# Nanobody design against Bacillota pyruvate kinase

Target, from Bacillota pyruvate kinase: MKGIIDRFEGDIAVIELENNEFIDVNISDLPKNISTGDVIELLDGKINLCIDETKHKKQAIEDLMDELFE

Starting nanobody, numbered sequentially along the chain: QVQLQESGGGLVQPGGSLRLSCAASGFITAGSLLSWVRQAPGEGREWVSSINRNGDETYYADSVKGRFTIARDNVKNTLYLLMDSLKSDDTAVYYCARISILSKEIESWGQGTQVTVSS

Modelled complex:
């Protein structure tokens, strides 16, 4: 399941999920140097940064639009 | 629920300029792209431009790069499209839309505003 870092509230990161739900995660449980807008993957109770999707967000967005609006 | 209302359309001469506005209500999240999409008569929908929640990442279709500027006023929760160097090919109904990066779907649309570029 994929998510995106929505905001930080103190020691908590609020994460937007694909199902339009939000979860609270302790920042200590996240990779270092995380920022709002970073894409993450929640798999088997683990949270990993999706480095390619985060770094190549512009291209991923343009590809999405090409797919949605052929 | 996010509601979207477009305004600012009209009749303009080729080479002219026009600014579209979209009033947005509701929460805008990090997974949201606020977008302009247009549809000419008898054509499919064409993506024009998108901007992220913070307003610091902008995206443009090749057909409008260098001519159109997307912007967002976070205080007024308003989306803008500044259109310069308009051509007849830009004639269309322009919709603002909310697109989810995560679900990869168009979540909501406005009613549209007509832009006509004609001599």
């Amino acid at each position: 399941m994929k998510g995106i870092i929505d905001r930080f509230e103190g020691d908590i990161a609020v994460i937007e999920l694909e199902n339009n739900e939000f979860i609270d995660v302790n920042i200590s449980d996240l990779p270092k140097n995380i920022s709002t807008g970073d894409v993450i993957e929640l798999l088997d109770g683990k949270i990993n940064l999706c480095i390619d999707e985060t770094k190549h967000k512009k291209q991923a967005i343009e590809d999405l639009m090409d797919e949605l609006f052929e | 629920q996010v509601q979207l209302q477009e305004s600012g359309g009209g009749l303009v001469q080729p080479g002219g300029s026009l600014r579209l506005s979209c009033a947005a209500s509701g929460f805008i999240t990090a997974g949201s792209l606020l977008s302009w999409v247009r549809q000419a008569p008898g054509e499919g929908r064409e993506w024009v431009s998108s901007i992220n929640r913070n307003g610091d990442e902008t995206y443009y279709a090749d057909s409008v790069k260098g001519r159109f500027t997307i912007a967002r006023d976070n205080v007024k929760n308003t989306l803008y499209l500044l259109m310069d160097s308009l051509k007849s090919d830009d004639t269309a109904v322009y919709y603002c839309a909310r697109i989810s990066i995560l679900s990869k779907e168009i979540e909501s649309w406005g009613q549209g505003t007509q832009v006509t570029v004609s001599s």

Every structure and binding effect described here is predicted by computation, not measured.

## 1. Leucine in place of Ile101

The starting nanobody is the first baseline, and its CDR3 residue Ile101 rests against target Ile61. Leucine in its place is predicted to be neutral and is not kept. It touches target Ile4 as well as Ile61, suggesting that either isomer suits this hydrophobic patch.

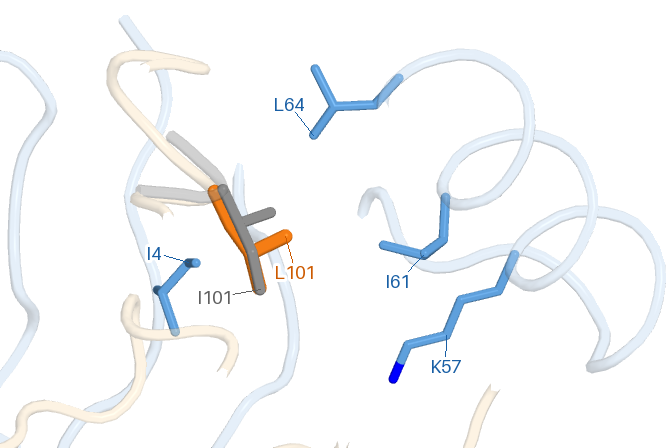
Leucine (orange) in place of binder Ile101 (gray), with target Ile4, Lys57, Ile61 and Leu64 (blue). Here and below, any dashes link polar atoms that lie close in one sampled model; the text follows the consensus of the predictions, so the two can differ.

## 2. Aspartate in place of Leu102

Binder Leu102 lies across two target strand segments, Lys2 to Ile4 and Glu16 to the adjoining loop's Glu18. With aspartate, predicted affinity falls sharply, and the complex cannot be modelled reliably. Replacing a broad nonpolar contact with negative charge beside two target glutamates is the likely cause.

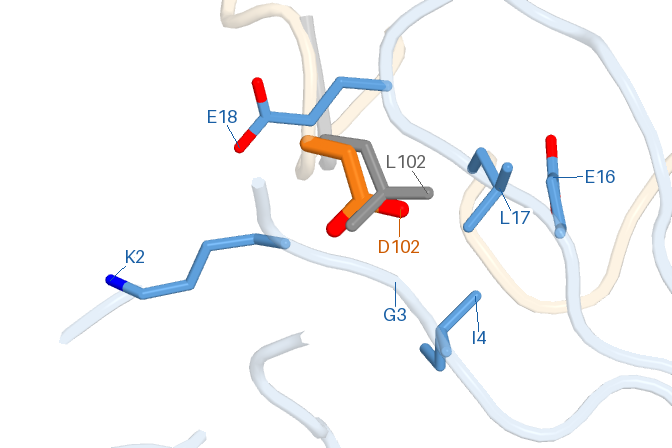
Aspartate in place of Leu102, overlaid on the baseline pose, with target Ile4, Glu16 and Glu18.

## 3. Arginine in place of Lys104, valine in place of Ile106

In CDR3, Lys104 touches target Leu64, and Ile106 touches target Phe69. The variant scores above the baseline and replaces it. Both contacts persist, and Arg104 adds a salt bridge to target Glu67. That bridge plausibly explains the gain, although neither edit is tested alone.

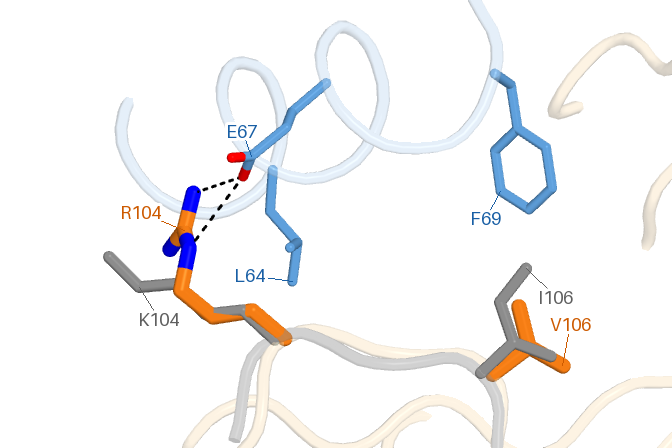
Arginine in place of Lys104 and valine in place of Ile106, with target Leu64, Glu67 and Phe69.

## 4. Isoleucine in place of Arg104

Binder Arg104 now lies along target Leu64 and pairs with Glu67. Isoleucine here is predicted to be deleterious. It meets target Met65 instead, and the salt bridge from binder Glu57 to target Lys57 also disappears. Hydrophobic contact apparently cannot repay the lost charge pairing.

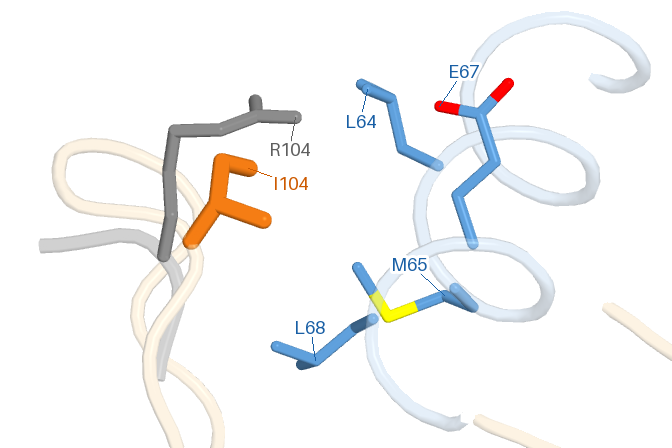
Isoleucine in place of Arg104, with target Leu64, Met65 and Glu67.

## 5. Tyrosine in place of Arg104

The same arginine, partner to target Leu64 and Glu67, becomes aromatic. This variant is inferior by the score. Tyrosine covers target Leu64 and Met65, but the same salt bridges vanish, again suggesting that positive charge matters here.

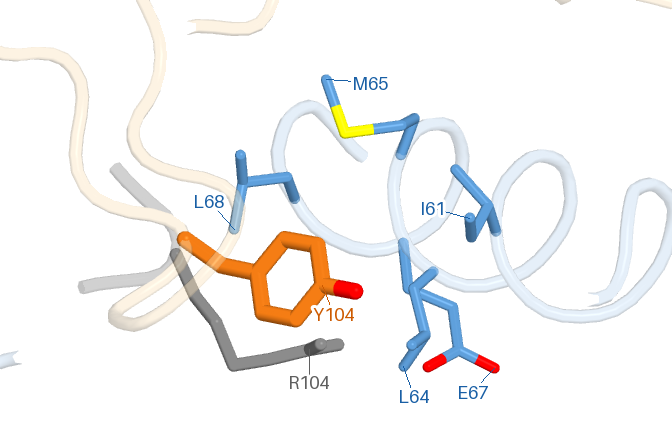
Tyrosine in place of Arg104, with target Leu64, Met65 and Glu67.

## 6. Methionine in place of Ile99

Binder Ile99 sits against Met65, Leu68 and Phe69 on the target's helix. Predicted affinity falls with methionine. Contact with target Leu68 is lost, and binder Ile101 leaves target Ile4. A flexible, unbranched side chain may brace CDR3 less well than a beta-branched one.

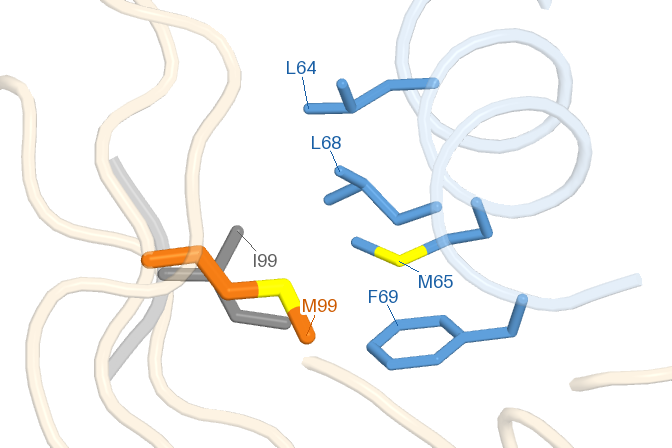
Methionine in place of Ile99, with target Met65, Leu68 and Phe69.

## 7. Tryptophan in place of Thr29

In CDR1, Thr29 touches target Glu16 and Phe22 and hydrogen-bonds to the glutamate. The tryptophan variant scores below the baseline. Its ring reaches both residues, but the hydrogen bond is gone, which probably accounts for the drop.

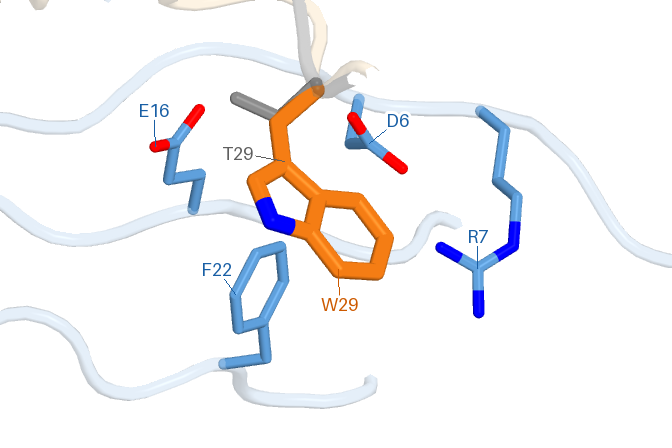
Tryptophan in place of Thr29, with target Glu16 and Phe22.

## 8. Alanine in place of Gly31, serine in place of Glu57, valine in place of Ile99

Binder Gly31 hydrogen-bonds through its backbone to target Glu16, Glu57 pairs with target Lys57, and Ile99 touches target Met65, Leu68 and Phe69. Together the edits are predicted to be tolerated, without gain, and are not kept. Ala31 grazes target Ile4 and Glu16, Ser57 has no lasting partner, and Val99 retains only target Met65. The thinner contacts do not explain the level result.

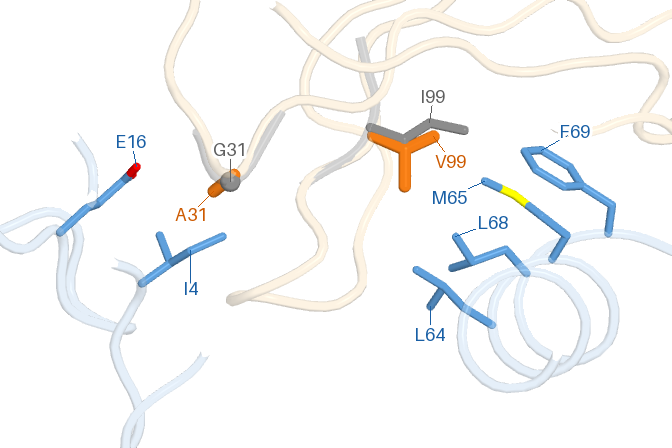
Valine in place of Ile99 and alanine in place of Gly31, with target Ile4, Glu16 and Met65.

## 9. Phenylalanine in place of Thr29 and Leu102, glutamate in place of Tyr59

Binder Thr29 meets target Glu16 and Phe22, Tyr59 meets target Lys58 and Ile61, and Leu102 covers the strands around target Ile4. The variant scores far below the baseline. No dependable binding arrangement emerges. Crowding by the new rings could contribute, but no single edit can be blamed.

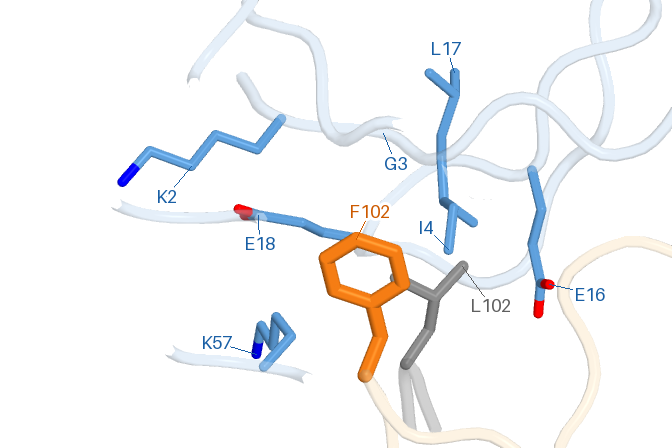
Phenylalanine in place of Leu102, with target Ile4, Glu16 and Leu17.

## 10. Tyrosine in place of Gly31

Binder Gly31, whose backbone bonds to target Glu16, receives a large ring. This is predicted to be severely damaging. Tyr31 touches target Ile4 and Glu16 and hydrogen-bonds to Asn20, but binder Thr29 loses its bond to target Glu16, and Ala30 its bond to target Asp6. The bulk seems to displace CDR1.

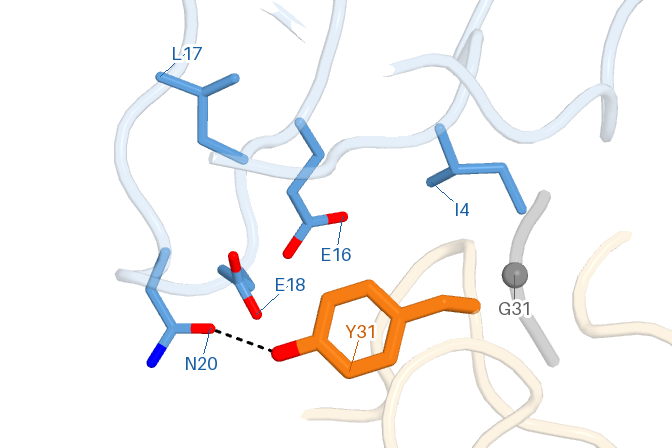
Tyrosine in place of Gly31, with target Ile4, Glu16 and Asn20.

## 11. Asparagine in place of Arg53

In CDR2, Arg53 forms a salt bridge with target Asp6 and hydrogen-bonds to its backbone. Predicted affinity falls with asparagine. It only brushes Asp6, presumably because it lacks both arginine's reach and its charge.

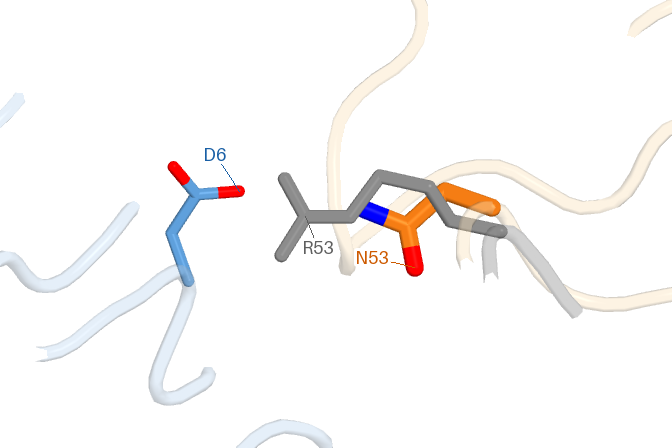
Asparagine in place of Arg53, with target Asp6.

## 12. Tyrosine in place of Ala30

Binder Ala30 nestles against target Asp6 and makes a backbone hydrogen bond to it. Tyrosine is far inferior by the score. It keeps those contacts and adds target Thr36 and Gly37, but binder Arg53 loses its bond to the Asp6 backbone. The ring probably crowds this site, though the contacts only partly explain so large a drop.

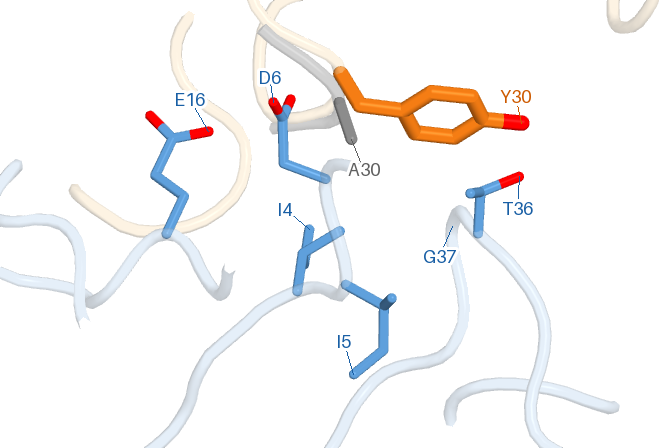
Tyrosine in place of Ala30, with target Asp6, Thr36 and Gly37.

## 13. Threonine in place of Asn54

Binder Asn54 makes only glancing contact with target Thr36. The variant scores level with the baseline and is not kept. Thr54 has no consistent partner, so this position probably contributes little.

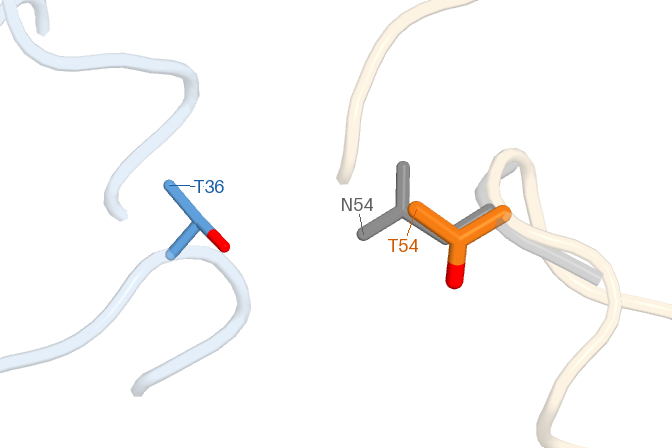
Threonine in place of Asn54, with target Thr36.

## 14. Glutamate in place of Leu102

Binder Leu102 still spans target Lys2 to Ile4 and Glu16 to Glu18. Glutamate is predicted to be strongly deleterious, and the nanobody cannot be placed with confidence. Its extra length over aspartate brings no rescue, suggesting that this site rejects negative charge.

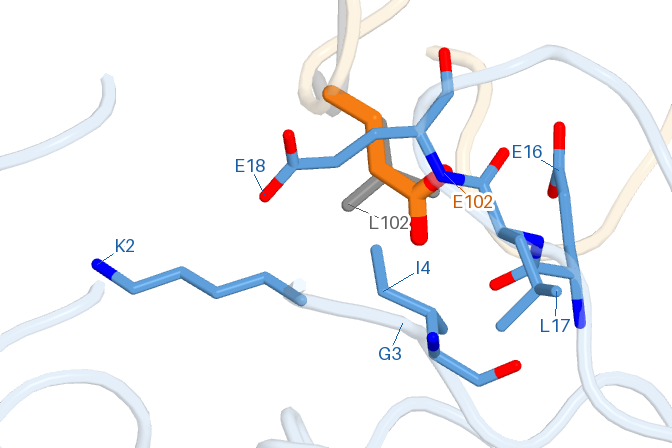
Glutamate in place of Leu102, overlaid on the baseline pose, with target Ile4, Glu16 and Glu18.

## 15. Leucine in place of Gly31, valine in place of Leu102, alanine in place of Arg104

Binder Gly31 bonds to target Glu16, Leu102 covers the target's strands, and Arg104 engages target Leu64 and Glu67. Predicted affinity falls steeply, and no reliable complex results. Added bulk in CDR1, reduced strand coverage and a missing salt bridge could each contribute.

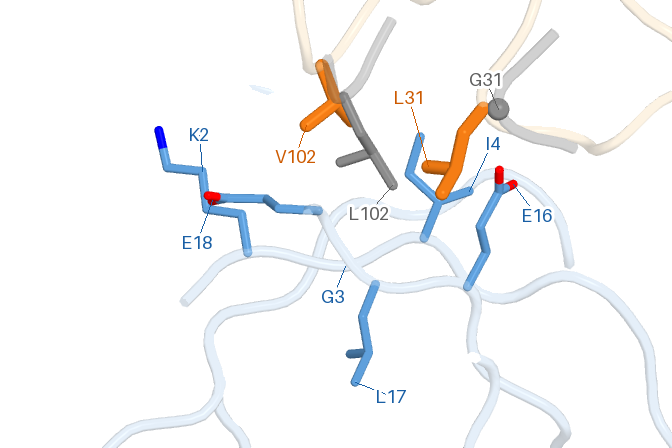
Valine in place of Leu102 and leucine in place of Gly31, overlaid on the baseline pose, with target Ile4 and Glu16.

## 16. Tryptophan in place of Arg53, aspartate in place of Tyr59

Binder Arg53 holds target Asp6, while Tyr59 leans on target Lys58 and Ile61. The pair of edits scores below the baseline. Trp53 touches target Thr36 instead, and Asp59 sits against the like-charged target Glu62. Lost pairing and new repulsion probably share the blame.

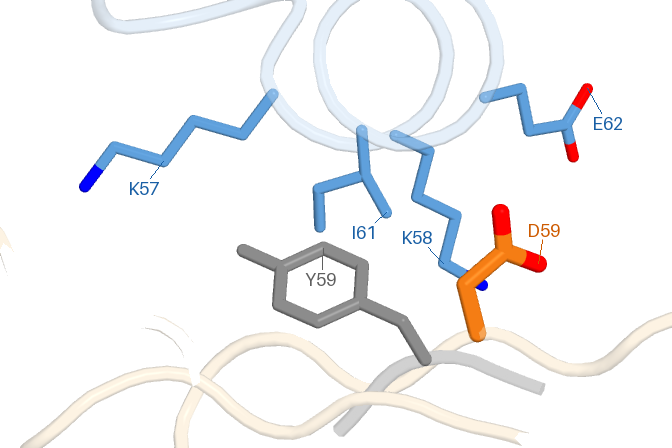
Aspartate in place of Tyr59, with target Lys58, Ile61 and Glu62.

## 17. Alanine in place of Gly31, asparagine in place of Ser100, arginine in place of Ser103

Binder Gly31 bonds to target Glu16, Ser100 skims target Leu64, and Ser103 has no stable contact. Superior by the score, this variant becomes the baseline. Ala31 trades the backbone bond for contact with target Ile4, while Asn100 hydrogen-bonds to target Glu16. Arg103 forms a salt bridge with that glutamate, touches target Glu18 and hydrogen-bonds to Asn20. Better pairing with this acidic patch likely helps, but the edits' shares cannot be separated.

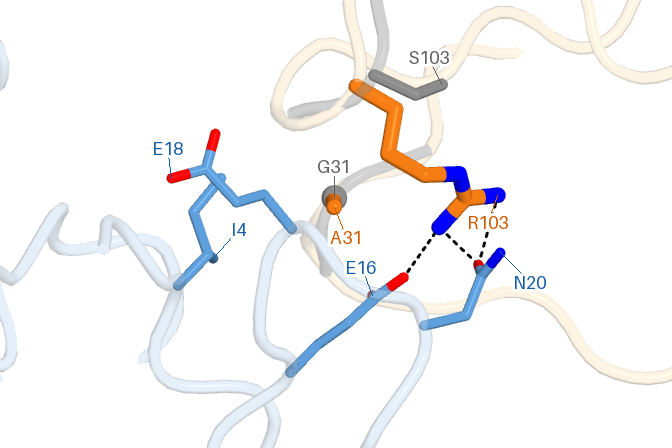
Arginine in place of Ser103 and alanine in place of Gly31, with target Ile4, Glu16, Glu18 and Asn20.

## 18. Valine in place of Ile99

In this baseline, binder Ile99 touches target Met65 and Phe69. Valine is predicted to be neutral, so isoleucine stays. Both contacts survive, consistent with a smaller beta-branched side chain being sufficient.

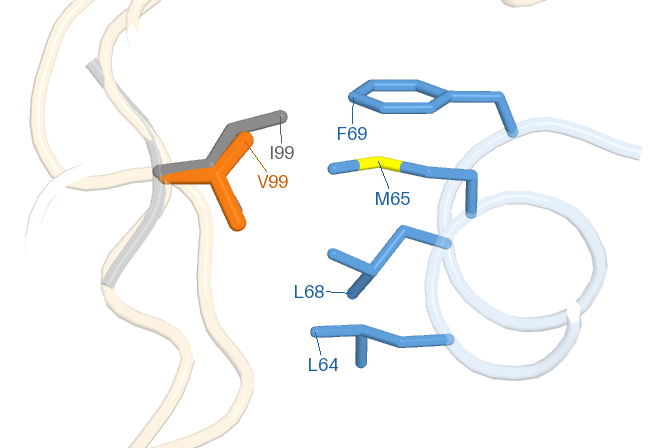
Valine in place of Ile99, with target Met65 and Phe69.

## 19. Aspartate in place of Ser32

In CDR1, Ser32 has no persistent contact with the target. Predicted affinity rises with aspartate, and the edit is kept. Asp32 has no such contact either, so the contacts leave the gain unexplained.

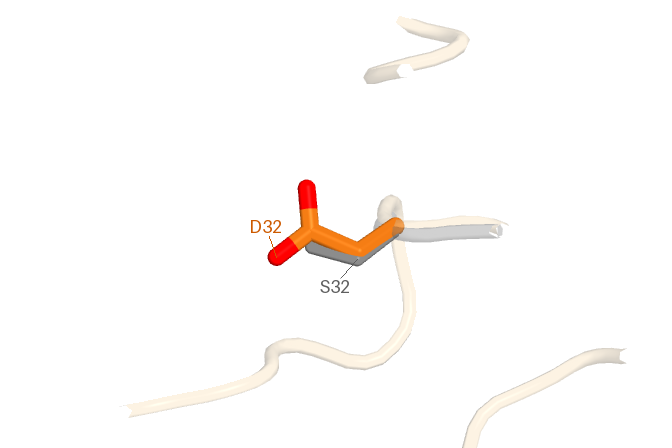
Aspartate in place of Ser32, with no target residue near enough to draw.

## The resulting design and what the predictions favor

Variant 19 is the best overall and scores far above the start, carrying Ala31, Asp32, Asn100, Arg103, Arg104 and Val106.

Final nanobody: QVQLQESGGGLVQPGGSLRLSCAASGFITAADLLSWVRQAPGEGREWVSSINRNGDETYYADSVKGRFTIARDNVKNTLYLLMDSLKSDDTAVYYCARINILRREVESWGQGTQVTVSS

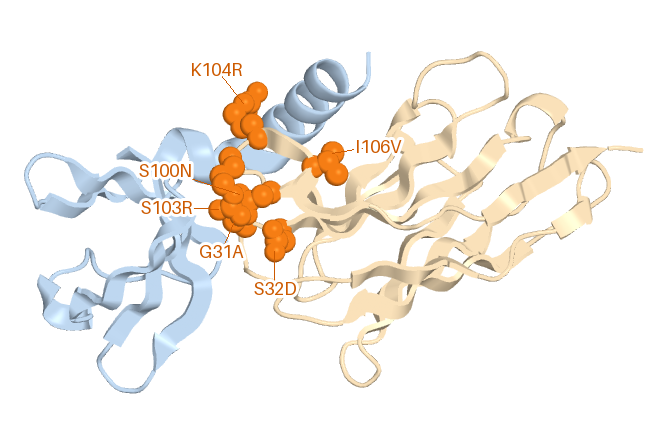
The final complex, with the target pale blue, the binder pale orange and the changed side chains as orange spheres.

On the target's strands, the predictions favor binder Leu102 flanked by partners for the acidic residues: Thr29, Asn100 and Arg103 for target Glu16, and Arg53 for target Asp6. Binder positions 30 and 31 do best small, and aspartate is favored at 32 for unclear reasons.

Along the helix, they favor hydrophobic cover for target Ile61, Leu64, Met65 and Phe69. The binder supplies it through Leu33, Tyr59, Val106, isoleucine or valine at 99, isoleucine or leucine at 101, and framework Val37, Trp47 and Trp109, while Arg104 pairs with target Glu67.

They disfavor acids at binder position 102 and possibly 59, large rings at 29 to 31, and uncharged replacements for Arg53 or Arg104.